Mutating a nanobody against a DUF2764 family protein

The target is a DUF2764 family protein from Bacillota bacterium.

Target sequence: MRNYFYTVAALETVRLGEKAPISEEKFLQFAEDTMDAKDYQVLLKSRWGLTEPTGSPFADRILSWEKELRLELAKARILKLDFDRAPVLPDSDGNYSLQEQVRAVMALDSPLDAERFLDNLRWSFLENMGACHFFDLEALVVYYLKLQLALRQEKFREELGRESFEKAYAAVSENFNMTTL

Starting nanobody (the binder), numbered sequentially like the target: QVKLEESGGGSVQTGGSLRLTCAASGRISGIRAMGWFRQAPGKEREFVSGINLEEGNAGYADSVKGRFTISRDNAKNTVDLQMNSLKPEDTAIYYCAAVSPGSLRSPGDGLGYWGQGTQVTVSS

The two are predicted to dock like this:
């Protein structure tokens, strides 16, 4: 079993809602330089939204869970748009927790808040999956998936801040035009 | 600079126990993790155990899981390796290592802090 003590220990902690400590490009370059080639290929395939086998049952389990989450979301979104049916979502003993989480996110008014809720759910799942993995391939898979979430939320904050600035700038520009013209 | 000093090595019989200690000194505020590696004669240096100094999470090589326990004392800047149920295959020089983040260079550059090693000998 290969260990990645040096690789893991050299990386700064990723925290959701904070600026990512490293770019995806720099992380992948560092991982390529310090990991076994087969394990690096597993890492490259450990991406949210992909369903291709990674070569790791651990990574595959995470991505399969996320696929099930996306399926439950799609079902809930379709039902919300169909006013001719007022169906109750099918209950499944195996999906009770996901169905409750999907109901909670569907009640949120803001699409940005919904995406943040979903990323927090993904983060919590990663915390559970990575609980006993500290200096191995699995720890790096969890790290990379966490990094992807942090980078996604960083983009959301930038887009929101830009939109708010543009609205404020437009209001100021209108006032200046009225007074200076 | 960081200096690492190992202690607690020695000889024991199969089934015995030893406790290794690594004391860190110098500019230690940047160290994220400390760990133990070992090298048997004619073999490559291999990972034994490591601990994250901020979170306290510990990891172990498969060959030592359940027998070895790593712990830290942040007040003393030490890391201990409790080695139980020792086997002749555990005979090696045990090295303490420390890692500082912030440089994403080769592993040797990123882990530029090694102790001088302490001998552990387990007799049949």
């Amino acid at each position: 079993m290969r260990n990645y003590f040096y690789t893991v220990a050299a990386l700064e902690t990723v925290r959701l809602g904070e600026k990512a400590p490293i770019s995806e490009e720099k992380f992948l370059q560092f991982a390529e330089d310090t990991m076994d080639a087969k394990d690096y290929q597993v890492l490259l395939k450990s991406r949210w939204g992909l369903t291709e086998p990674t070569g790791s049952p651990f990574a595959d389990r995470i991505l399969s869970w996320e696929k099930e989450l996306r399926l439950e979301l799609a079902k809930a979104r379709i039902l919300k748009l169909d006013f001719d049916r007022a169906p109750v979502l099918p209950d499944s003993d195996g999906n009770y927790s996901l169905q409750e989480q999907v109901r909670a996110v569907m009640a949120l008014d803001s699409p940005l808040d919904a995406e943040r809720f979903l990323d927090n759910l993904r983060w919590s799942f990663l915390e559970n999956m990575g609980a006993c993995h500290f200096f191995d391939l699995e720890a790096l898979v969890v790290y990379y998936l966490k990094l992807q979430l942090a980078l996604r939320q960083e983009k959301f904050r930038e887009e929101l801040g830009r939109e708010s600035f543009e609205k404020a700038y437009a209001a100021v520009s209108e006032n200046f035009n009225m007074t200076t013209l | 600079q960081v200096k690492l000093e190992e202690s607690g090595g020695g000889s024991v019989q199969t089934g015995g126990s030893l406790r290794l200690t690594c004391a860190a000194s110098g500019r230690i505020s940047g160290i994220r993790a400390m760990g133990w590696f070992r090298q048997a004669p004619g073999k490559e240096r291999e990972f034994v155990s490591g601990i994250n100094l901020e979170e306290g999470n510990a990891g172990y090589a498969d060959s030592v899981k359940g027998r070895f326990t790593i712990s830290r004392d942040n007040a003393k800047n030490t890391v201990d390796l409790q080695m139980n149920s020792l086997k002749p295959e555990d005979t090696a020089i045990y090295y303490c290592a420390a890692v500082s983040p912030g440089s994403l260079r080769s592993p040797g550059d990123g882990l530029g802090y090694w102790g001088q090693g302490t001998q552990v000998t387990v007799s049949s």

All structures and binding outcomes here are computed predictions, not measurements.

1. Q: Does S to V at position 103, in CDR3, help or hurt predicted binding?
A: Neither. Serine and valine both lack a steady contact with the target, which probably explains the indifference. Elsewhere, binder A33 picks up target A9 and binder L104 picks up target A10, without a net benefit. The starting design remains the reference, the best design so far.

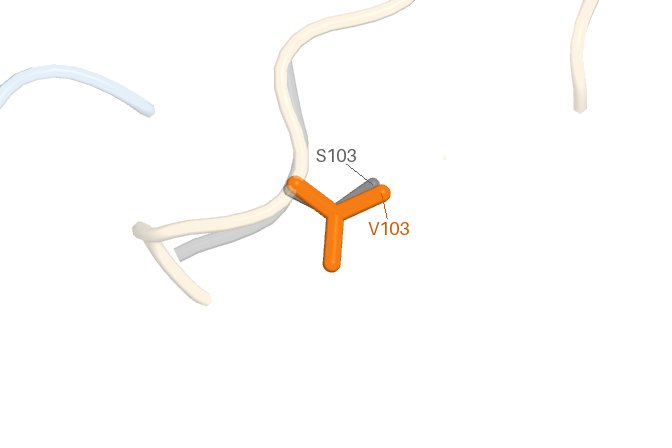
S to V at position 103, with no target residue near enough to draw; close-ups show the old side chain in gray, the new in orange and target residues in blue. These views use one predicted model apiece and draw its polar contacts as dashes; a bond that most other predictions lack is treated as absent in the text.

2. Q: With G to E at position 108, in CDR3, is the modelled complex more or less stable?
A: More stable. Neither residue touches the target consistently, so the contacts do not explain the gain. Replacing a flexible glycine may steady the loop. This variant becomes the reference.

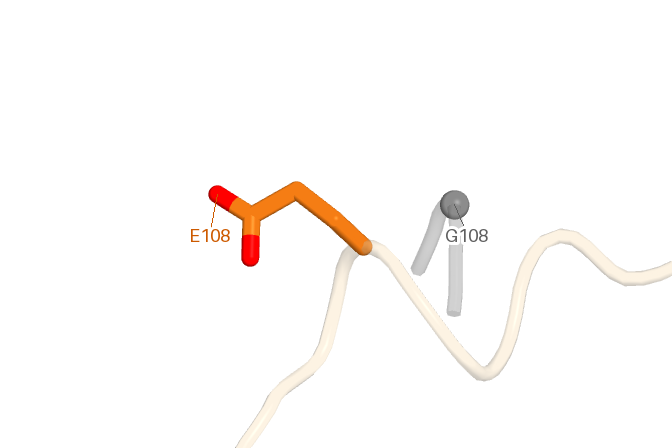
G to E at position 108, with no target residue within drawing range.

3. Q: Is predicted binding increased, decreased or unchanged by G to L at position 112, in CDR3?
A: Increased. Glycine makes no lasting contact, whereas leucine rests against Y6 on a target helix, and covering that aromatic ring plausibly supplies the gain. Binder P107 also shifts from target T34 to F30, which binder L104 releases. L112 joins E108 in the reference.

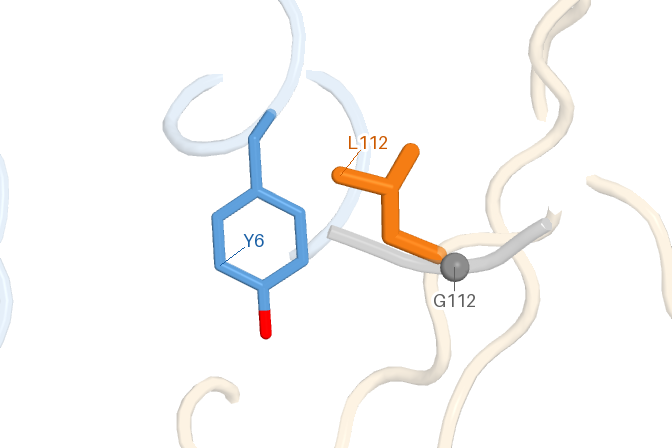
G to L at position 112, beside target Y6.

4. Q: Does V to T at position 99, in CDR3, help or hurt predicted binding?
A: It hurts badly. Valine nestles among target F5, Y6, A9 and A10, but with threonine no reliable binding arrangement emerges. The side chains are similar in size, so the likely problem is burying a hydroxyl in a nonpolar patch. V99 stays.

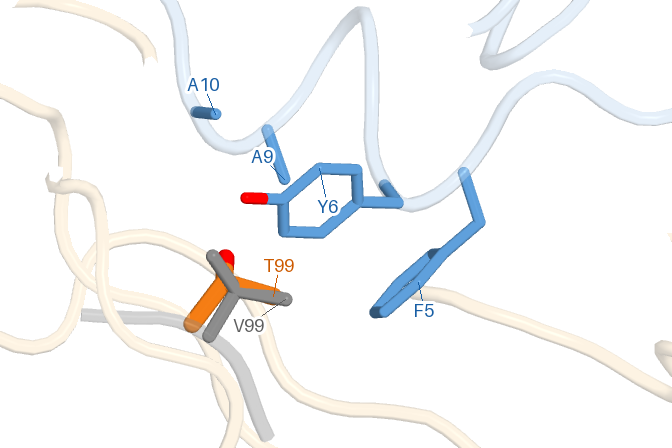
V to T at position 99, with target F5, Y6, A9 and A10.

5. Q: With E to T at position 108, is the modelled complex more or less stable?
A: Less stable. In the current reference, glutamate only grazes target Y6 and F30, while threonine sits against F30. Binder E54 gains a salt bridge to target R15, and binder D62 and L104 reach target M1 and P21, respectively. However, binder L112 loses target Y6, which may outweigh these additions. E108 is kept.

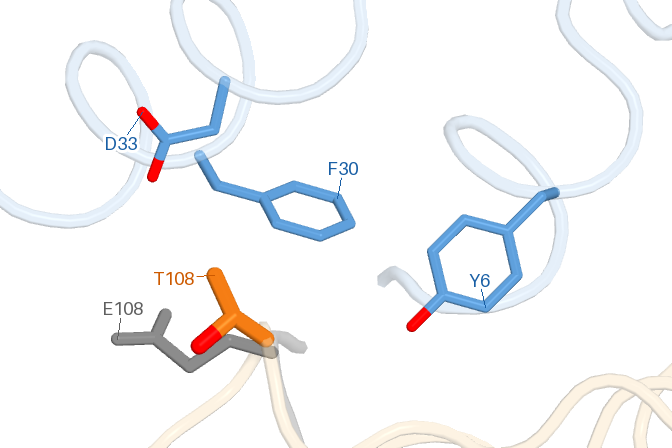
E to T at position 108, with target Y6, F30 and D33.

6. Q: Is predicted binding increased, decreased or unchanged by P to W at position 107, in CDR3?
A: Essentially unchanged. Proline lies against target A10, L11, I22 and F30, and its backbone hydrogen-bonds to target Y6. Tryptophan instead leans on target K26, and binder F47 loses target F135. The contacts do not show why so much rearrangement costs so little. The reference keeps P107.

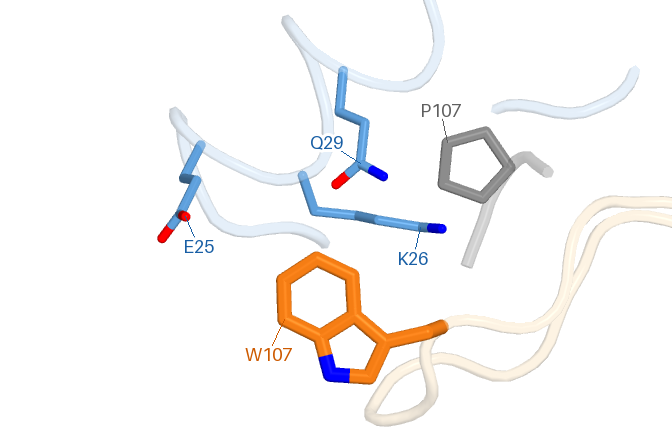
P to W at position 107, with the old binder overlaid on the new pose, near target E25, K26 and Q29.

7. Q: Does A to Y at position 33, in CDR1, help or hurt predicted binding?
A: It hurts severely. Alanine's methyl group fits against target F5 and F135, and the tyrosine variant cannot be placed on the target with confidence. There is probably no room for another ring here. A33 stays.

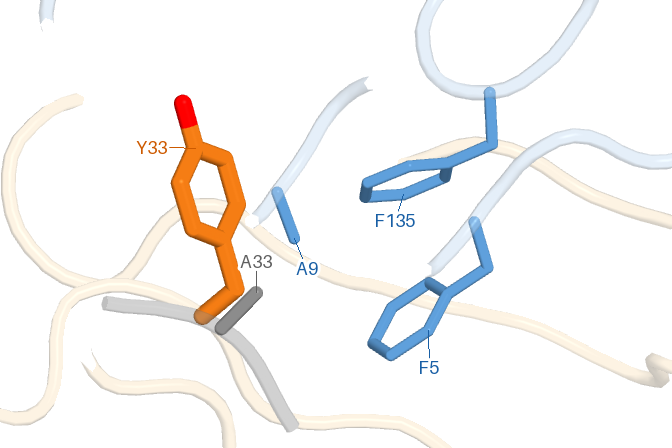
A to Y at position 33, with target F5, A9 and F135.

8. Q: With N to F at position 52, in CDR2, is the modelled complex more or less stable?
A: More stable. Asparagine merely brushes target F135, while phenylalanine settles against target V8, F134 and F135. An aromatic ring appears to suit this hydrophobic patch better than a short polar amide. Binder D62 also meets target M1. The reference now carries F52, E108 and L112.

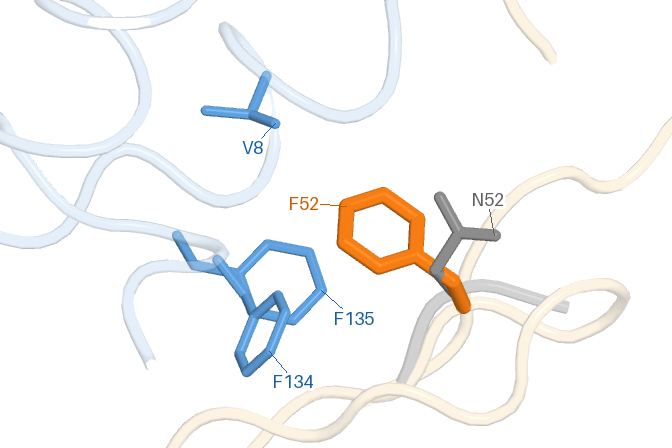
N to F at position 52, with target V8, F134 and F135.

9. Q: On this updated reference, is predicted binding increased, decreased or unchanged by S to V at position 103?
A: About unchanged. As before, neither side chain holds on to the target, so the added hydrophobicity seems to have no partner. S103 remains.

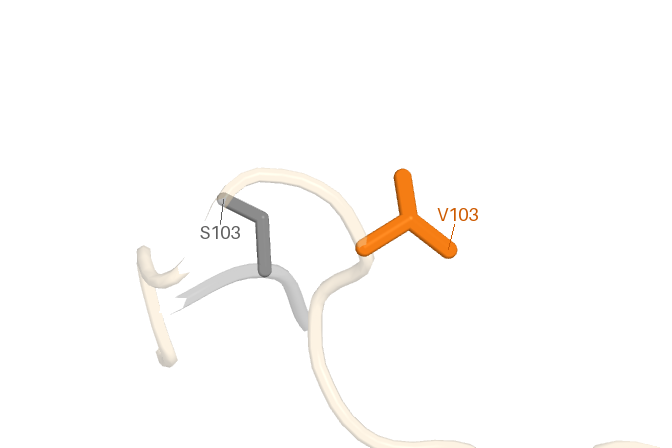
S to V at position 103, with no target residue close enough to show.

10. Q: Does G to I at position 50, in CDR2, help or hurt predicted binding?
A: It hurts greatly. Glycine lies just within reach of target F5 and F135, and isoleucine leaves the complex without a dependable model. The branched side chain probably intrudes on space those rings need. G50 is retained.

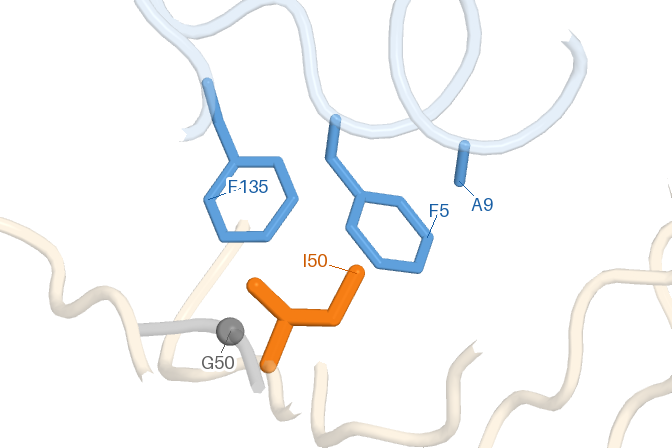
G to I at position 50, with target F5, A9 and F135.

11. Q: With R to N at position 32, in CDR1, is the modelled complex more or less stable?
A: About equally stable. Arginine hydrogen-bonds to target T13, and asparagine bonds to the backbone of target A9 instead. Binder G102 also gains a backbone-to-backbone hydrogen bond with target A10. The polar contacts seem to trade evenly, and R32 stays.

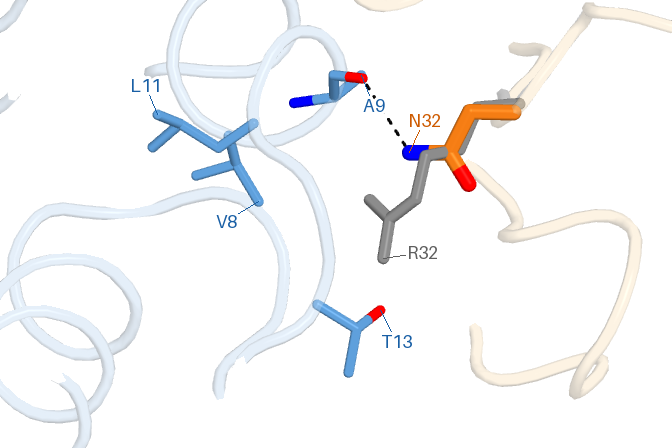
R to N at position 32, with target V8, A9, L11 and T13.

12. Q: Is predicted binding increased, decreased or unchanged by G to M at position 59, in CDR2?
A: Roughly unchanged. Glycine skims target F134 and F135, while methionine lies along both and D136. Binder R105 reaches target K19, but binder F47 loses target F135, so methionine may partly replace existing packing. The reference keeps G59.

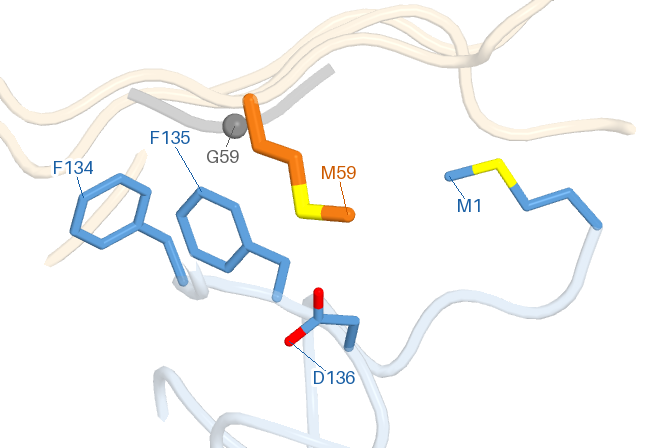
G to M at position 59, with target M1, F134, F135 and D136.

13. Q: Does V to W at position 99 help or hurt predicted binding?
A: It hurts sharply. Valine's fit against target F5, Y6, A9 and A10 gives way to no convincing bound structure. Tryptophan is largely nonpolar but probably far too bulky for the site. The mutation is dropped.

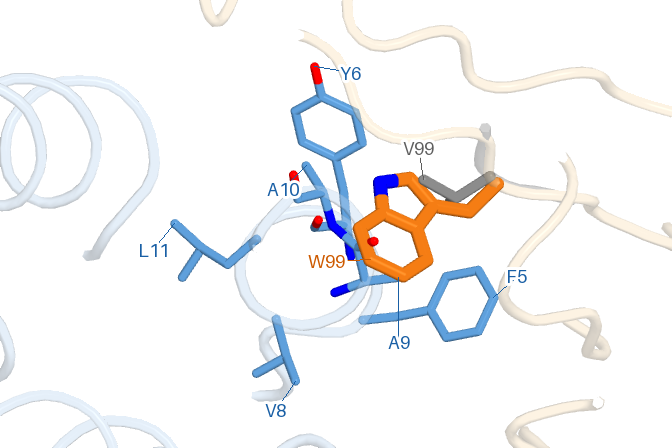
V to W at position 99, with the variant overlaid on the earlier pose, amid target F5, Y6, V8, A9, A10 and L11.

14. Q: With V to I at position 99, is the modelled complex more or less stable?
A: Less stable. Isoleucine keeps valine's contacts with target F5, Y6 and A9 but loses A10, and binder D62 parts from target M1. Together with threonine and tryptophan, this suggests a site selective for both size and nonpolar character. V99 is kept.

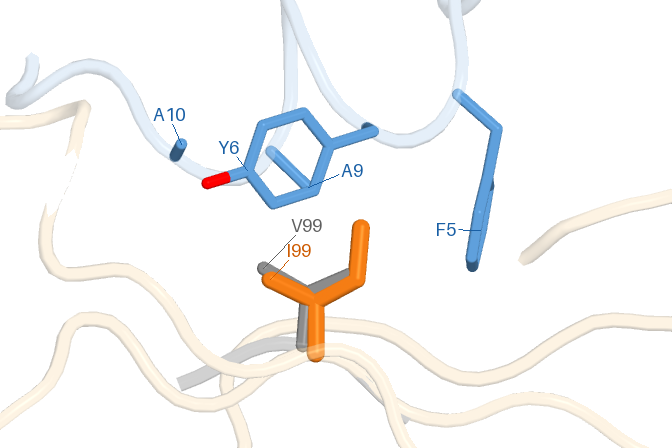
V to I at position 99, with target F5, Y6, A9 and A10.

15. Q: Is predicted binding increased, decreased or unchanged by P to N at position 101, in CDR3?
A: About unchanged. Proline rests on target A10, whereas asparagine only just reaches target E12. Binder R32 gains target A9 and binder L104 gains target F30, while binder D62 loses target M1 and binder P107 loses target L11 and I22. These shifts may cancel out. P101 stays.

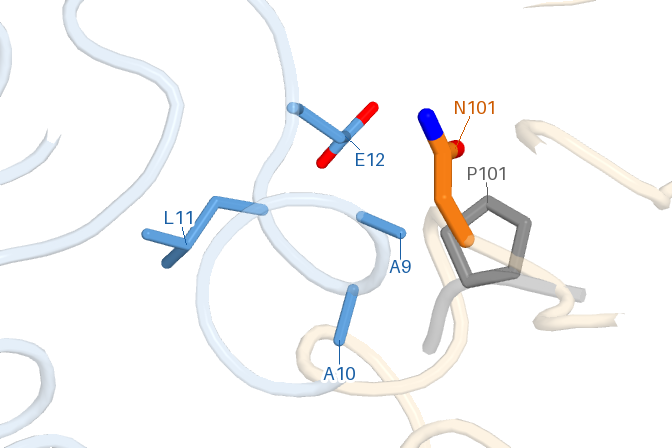
P to N at position 101, with target A9, A10, L11 and E12.

The best design is the variant from paragraph 8, combining G to E at position 108, G to L at position 112 and N to F at position 52. Its predicted binding is far better than that of the starting design, and its interface is modelled with confidence.

Final sequence: QVKLEESGGGSVQTGGSLRLTCAASGRISGIRAMGWFRQAPGKEREFVSGIFLEEGNAGYADSVKGRFTISRDNAKNTVDLQMNSLKPEDTAIYYCAAVSPGSLRSPEDGLLYWGQGTQVTVSS

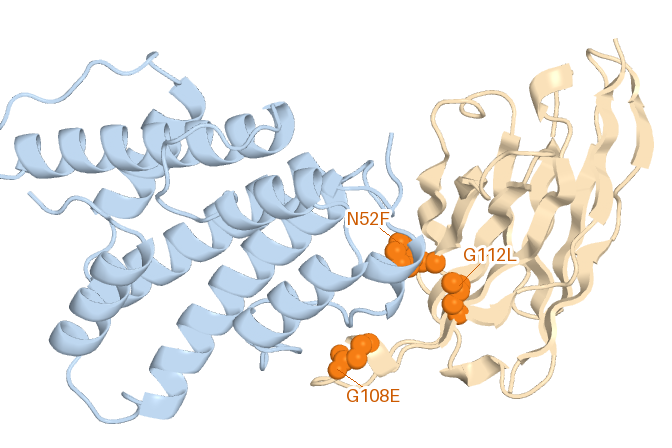
The whole final complex, with the target in pale blue, the binder in pale orange and side chains that differ from the start as orange spheres.

For this target, the predictions favor closely fitted hydrophobic cover of the helix bearing F5, Y6, V8, A9 and A10, and of the loop residues F134 and F135. On the binder, that means valine at 99 against the helix, leucine at 112 on target Y6, and an aromatic ring at 52 spanning target V8, F134 and F135. Framework F37 and F47, never mutated here, also surround target F5. Glutamate, which ends up against target F30, is preferred to glycine or threonine at 108, though the reason is uncertain.

The predictions argue against bulk at binder positions 33 and 50, where alanine and glycine leave room for the target's rings, and against polar or larger side chains at 99. Binder positions 32, 59, 101, 103 and 107 tolerate the replacements tried, with no clear predicted gain.